A binding site that mixes greasy and charged side chains poses an awkward chemical problem: a binder has to cover the first kind without stranding the second away from water. The site here lies on phage tail assembly chaperone G from Planococcus, possibly a single domain of it, where mostly helical segments present leucine, isoleucine and phenylalanine among acidic and polar neighbors. Our binder is a nanobody. All the structures and binding changes below come from a computational model, and none has been observed in an experiment.

The target sequence: MRKLVIRIYTEGKIKKFTAPRFVSWDTFNKTMVMQKEFDSDAPNEVVLPKCYPLVCSIFGHQFTVEQLEQGYDIKEILIKTSEALNYVISTADLSNRGEVVPFEGRRKRSSKTYINRG

The starting nanobody: QVQLVESGGGLVQAGGSLRLSCAASRRDLTQIAMAWFRQAPGKEREFVAKILWSFGLATYGDSVKGRFTISRDKGKNTVYLQMDSLKPEDTAVYYCAAGRSYDDLDDPDAADYWGQGTQVTVSS

Residues are numbered sequentially along each chain, not by an antibody scheme. Each mutant makes a swap in the template, meaning the best binder so far, and is compared with it.

If the binder carried Tyr102Arg, would it bind more strongly? No, predicted binding weakens sharply. Tyr102, in the CDR3 loop, lies against the target's Ile79, and with arginine the model finds no convincing complex. A charged tip is probably a poor substitute for a ring beside this hydrophobic side chain.

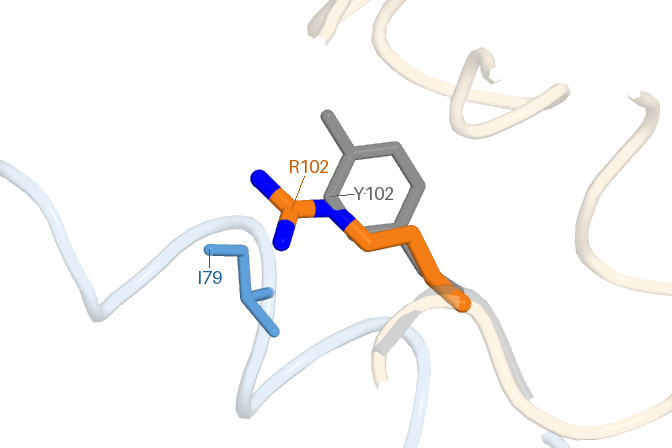
Tyr102Arg beside Ile79, with the old side chain in gray, the new one in orange and the target in blue. Each close-up shows one of several predicted models, with close polar atoms joined by dashes; the text counts only contacts that most of the models share.

In which direction does Asp28Lys move binding? Downward, the model predicts. Neither side chain holds a lasting contact from this CDR1 position. The binder shifts and its Thr30 settles against the target's Asn86, which doesn't explain the loss.

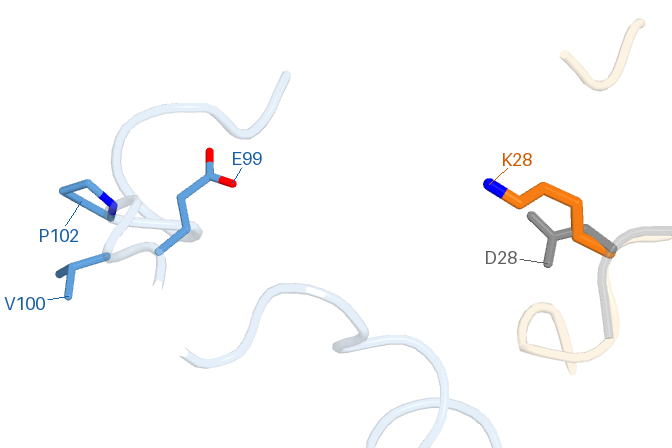
Asp28Lys, with the target's Glu99, Val100 and Pro102.

Would Leu52Ile give a firmer hold? No, a far looser one is predicted. Leu52, in CDR2, nestles against the target's Leu78, Ile79 and Ser82, while the mutant has no reliable docking. Isoleucine is just as greasy but branches closer to the backbone, so shape likely matters here.

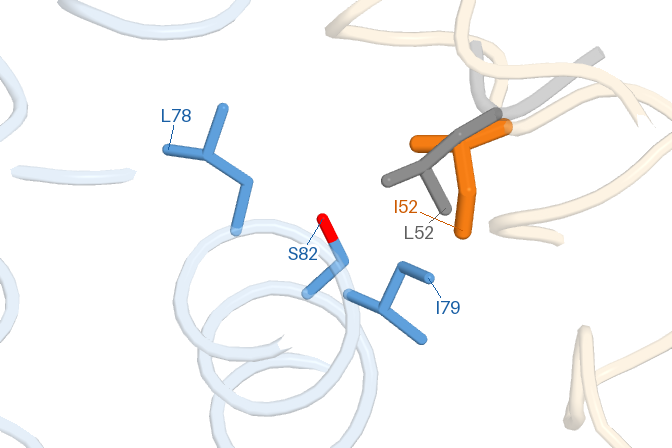
Leu52Ile, with the target's Leu78, Ile79 and Ser82.

What does Phe55Val do to binding? It weakens it greatly in the prediction. Phe55, also in CDR2, contacts the target's Phe38, Asn44, Val47 and Leu78, and hydrogen-bonds to Asn44 through the backbone. Valine yields no credible complex, presumably because it cannot span that patch.

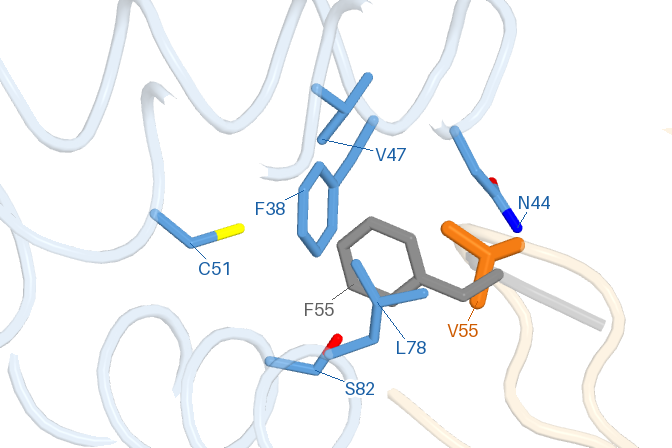
Phe55Val, with target residues including Phe38, Asn44, Val47 and Leu78.

Would binding get stronger with Leu52Tyr? No, it is expected to be much weaker. The snug arrangement with the target's Leu78, Ile79 and Ser82 gives way to an uncertain placement. With both an isomer and a larger ring faring badly, this spot seems to suit leucine's particular outline.

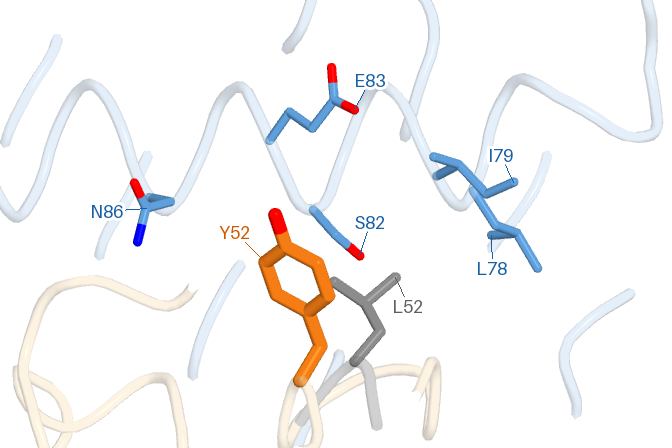
Leu52Tyr, with target residues including Leu78, Ile79 and Ser82.

Which way, if any, does Asp28Leu push binding? Neither; the prediction stays about level. Leucine finds no steady partner, just as aspartate found none. The binder moves and its Leu29 leaves the target's Gln35 and Ile89, at no evident net cost.

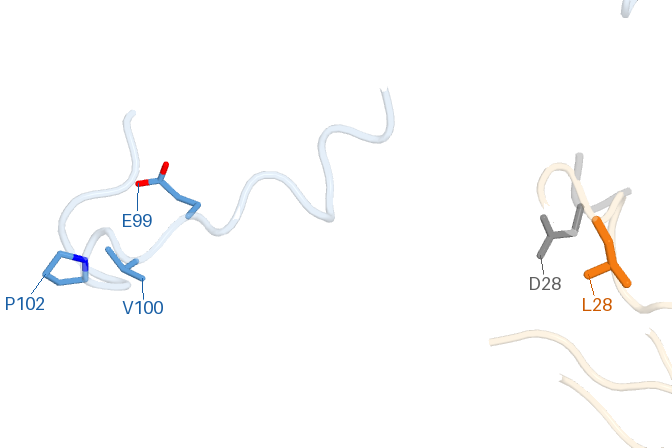
Asp28Leu, with the target's Glu99, Val100 and Pro102.

Does Thr30Arg tighten the grip? No, the modelled grip is far weaker. Thr30, in CDR1, makes a backbone hydrogen bond with the target's Asn86, whereas arginine engages nothing consistently. As the binder shifts, Phe55 reaches the target's Thr81 but Leu29 loses Ile89. The long, charged side chain may unsettle the loop without offering anything in return.

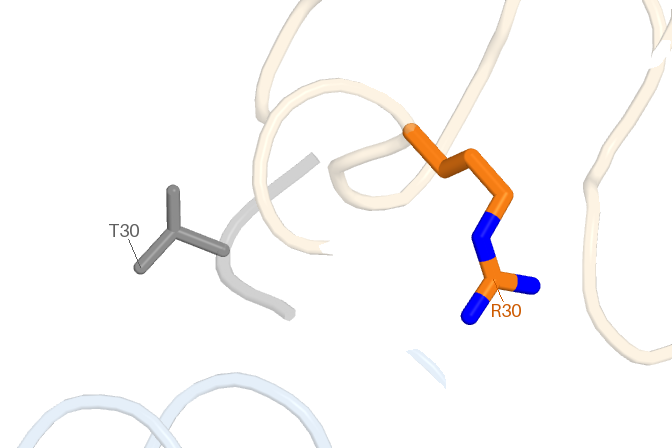
Thr30Arg, with the old binder overlaid on the new pose and no target residue near enough to draw.

What about Thr30His? Predicted binding holds roughly steady. The bond to Asn86 goes again, but histidine rests on the target's Ile89 and hydrogen-bonds to its Asp93, while the repositioned Phe55 picks up Thr81. This looks like an even trade.

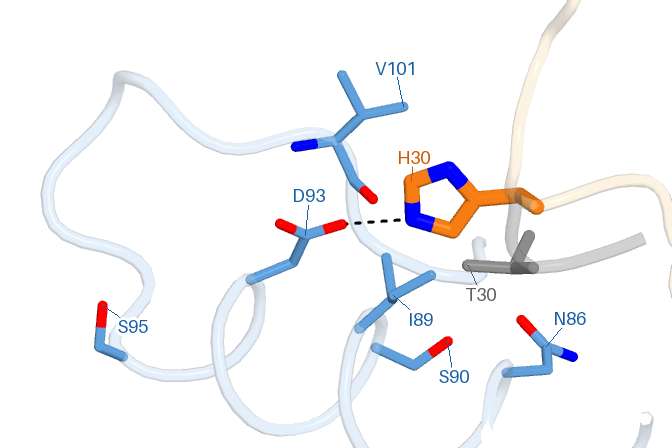
Thr30His, with target residues including Asn86, Ile89 and Asp93.

If the binder carried Phe55Leu, would binding improve? No, the computed drop is large. As with valine, the model cannot place the binder with confidence. Covering the target's Phe38, Val47 and Leu78 apparently takes a broad ring, and hydrophobicity alone falls short.

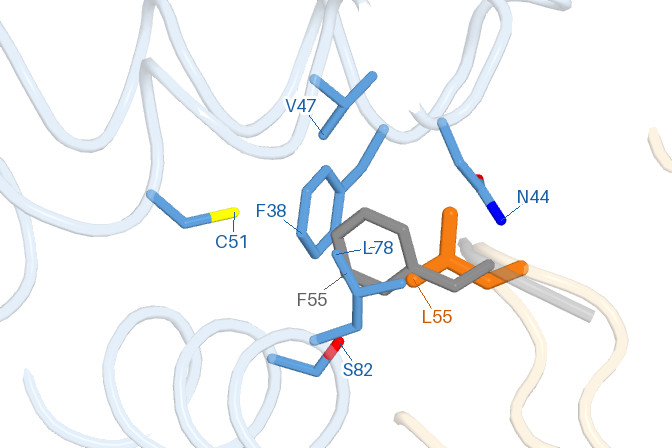
Phe55Leu, with target residues including Phe38, Asn44, Val47 and Leu78.

In what direction does Arg100Asn take binding? Upward, by the model's estimate. Arg100, in CDR3, puts a positive charge near the target's own Arg2. In a shifted pose, neutral asparagine hydrogen-bonds to Arg2 and makes a backbone hydrogen bond with the target's Asn86. Exchanging repulsion for polar pairing plausibly explains the gain, and this mutant becomes the template.

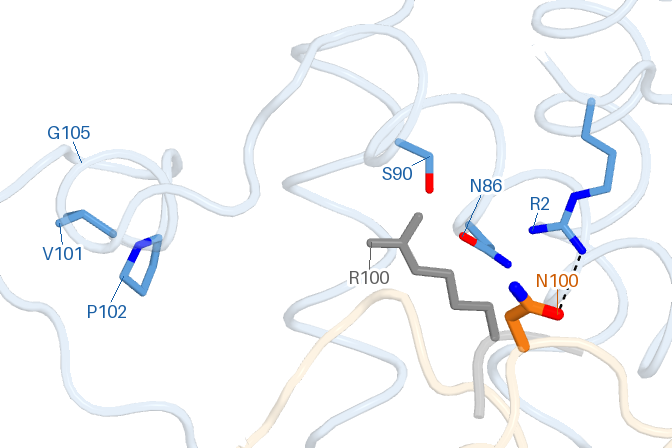
Arg100Asn, with target residues including Arg2 and Asn86.

Would the binder hold on more firmly with Asn100Leu? No, much less firmly, the model says. Leucine only grazes the target's Asn86, both of asparagine's hydrogen bonds vanish, and the binder's framework residue Lys74 slips off the target's Asp39. Losing the positive charge is evidently not enough; the position seems to need polarity too.

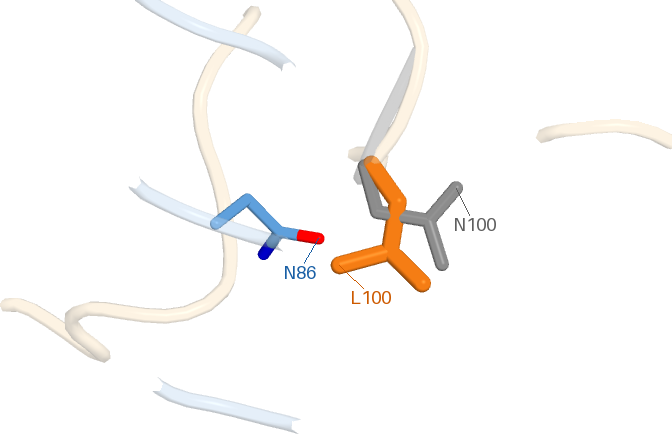
Asn100Leu near the target's Asn86, with the old binder overlaid on the new pose.

What effect does Leu57Asp have? It severely weakens predicted binding. Leu57, in CDR2, leans on the target's Ile79, and aspartate leaves no trustworthy complex. A carboxylate there probably gives up water without finding a partner.

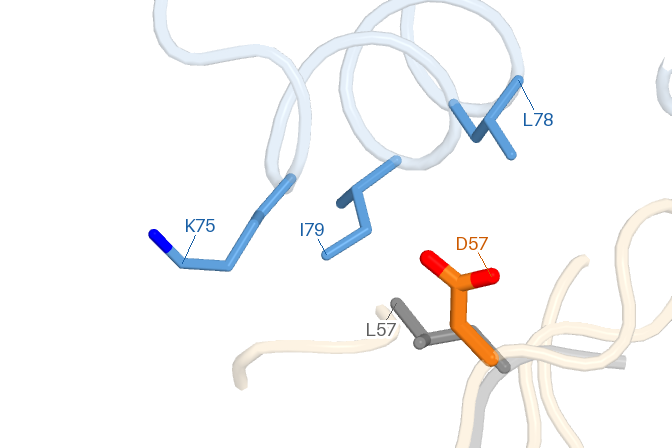
Leu57Asp, with the target's Lys75, Leu78 and Ile79.

Would Asp28Thr make binding stronger? No, it is predicted to weaken. Position 28 still has no steady contact, though the binder shifts and its Asn100 loses the bond to the target's Arg2. Since lysine and threonine hurt while leucine is tolerated, no simple chemical rule emerges, and the effects may be indirect.

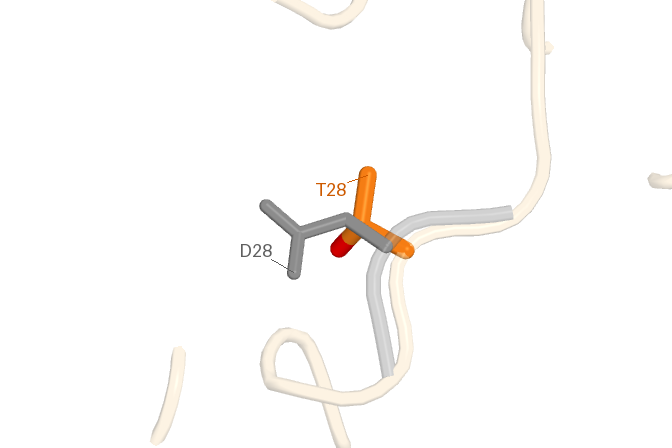
Asp28Thr, with no target residue near enough to draw.

Where does Met34Arg send binding? Upward in the prediction. Neither residue at this CDR1 position keeps in touch with the target, so the contacts don't explain the gain. The pose changes and the bond from Asn100 to the target's Arg2 disappears here too, suggesting that it is dispensable. The swap joins Arg100Asn in the template.

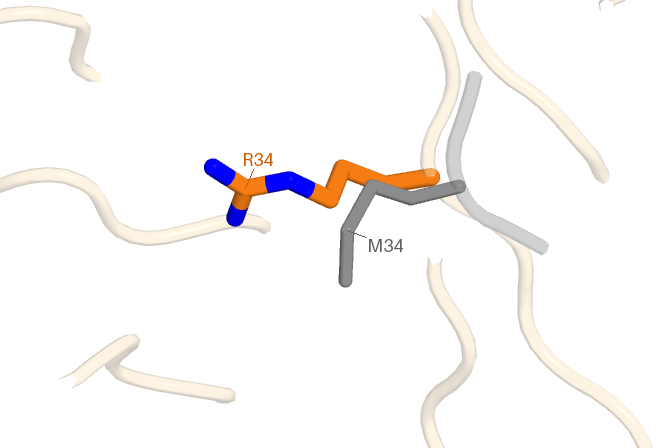
Met34Arg, with no target residue near enough to draw.

Does Asp103Tyr make for a firmer hold? No, the expected hold is about the same. Asp103, in CDR3, sits near the like charge of the target's Glu83. Tyrosine removes that repulsion, hydrogen-bonds to the target's Glu76 and touches its Ile79 as the binder shifts. Why these attractive changes bring no gain is unclear, and the template keeps aspartate.

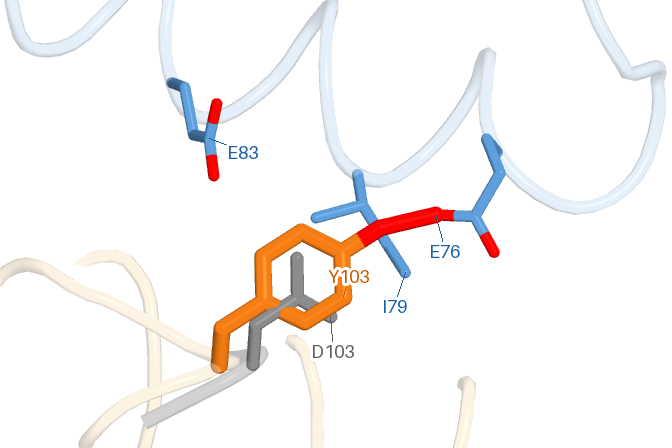
Asp103Tyr, with the target's Glu76, Ile79 and Glu83.

What does Arg26Lys do to binding? Nothing notable is predicted. This CDR1 swap keeps the positive charge, and neither side chain steadily engages the target. The binder's Ile32 gains contact with the target's Asn86, to little effect.

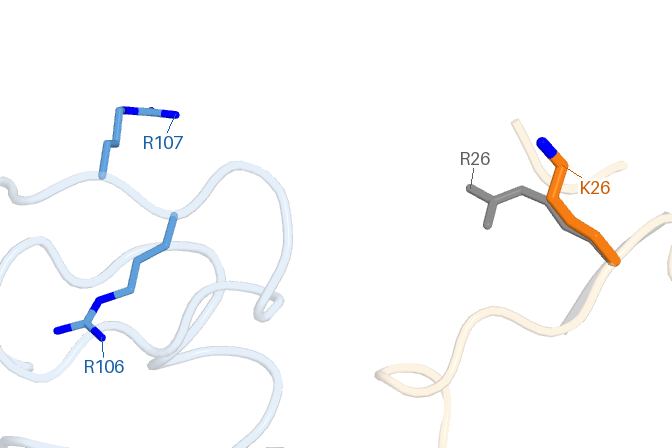
Arg26Lys, with the target's Arg106 and Arg107.

If the binder carried Leu29Ile, would binding strengthen? No, the model has it weakening. Leu29, in CDR1, bridges the target's Gln35 and Ile89, but isoleucine keeps only Ile89. Its earlier branch probably fits less well, and Ile32 meeting the target's Asn86 does not make up the difference.

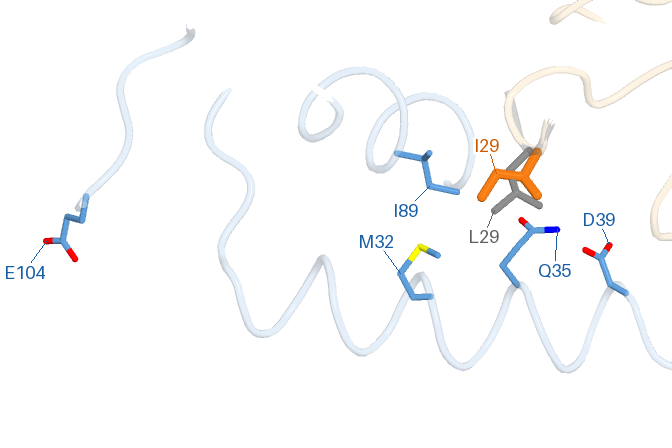
Leu29Ile, with target residues including Gln35 and Ile89.

In which direction does Ser54Leu move binding? Upward, as computed. Ser54, in CDR2, only brushes the target's Gln35, Phe38, Asp39 and Asn44, whereas leucine sits properly against Phe38 and Asp39. The binder adjusts, with Ile32 gaining the target's Asn86 and Phe55 releasing its Cys51. The larger side chain likely fills spare room beside Phe38, and the swap is kept.

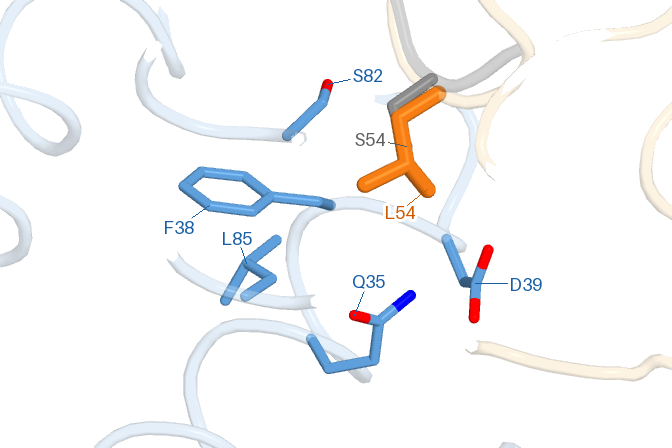
Ser54Leu, with target residues including Gln35, Phe38 and Asp39.

The best design overall is Met34Arg/Ser54Leu/Arg100Asn. It has a confidently modelled interface and is predicted to bind far better than the starting nanobody.

Its sequence: QVQLVESGGGLVQAGGSLRLSCAASRRDLTQIARAWFRQAPGKEREFVAKILWLFGLATYGDSVKGRFTISRDKGKNTVYLQMDSLKPEDTAVYYCAAGNSYDDLDDPDAADYWGQGTQVTVSS

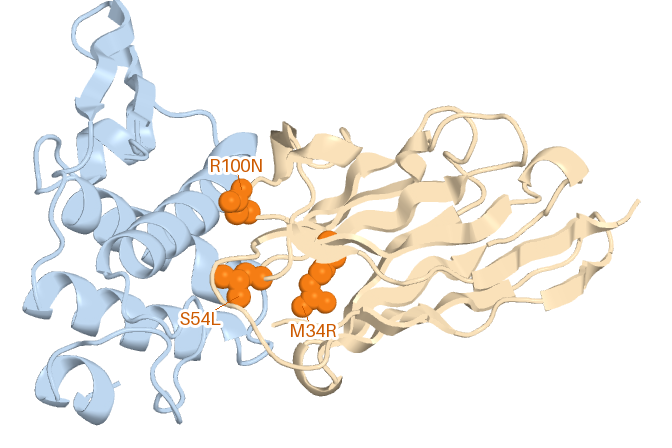
The final complex, with the target in pale blue, the binder in pale orange and the changed side chains as orange spheres.

For this target, the predictions favor a closely shaped hydrophobic core built mostly from CDR2. That means leucine at binder position 52 against the target's Leu78, Ile79 and Ser82, leucine at 54 against Phe38, and an aromatic ring at 55 across Phe38, Val47 and Leu78. The binder's Leu57 and Tyr102 cover Ile79, and its Leu29 spans Gln35 and Ile89.

Around that core, the predictions favor a small, neutral, polar residue at 100, near the target's Arg2 and Asn86, and arginine at 34 for reasons the contacts don't reveal. The binder's Arg27 forms a salt bridge with the target's Asp39, Lys74 hydrogen-bonds to the backbone of Phe38, and Ile32 lies along Ser82, Glu83 and Asn86, though none of these was varied. The things to avoid are charges at 57 and 102, arginine at 30, arginine or leucine at 100, lysine or threonine at 28, and a smaller side chain at 55. At 29 and 52, even turning leucine into isoleucine is predicted to cost binding.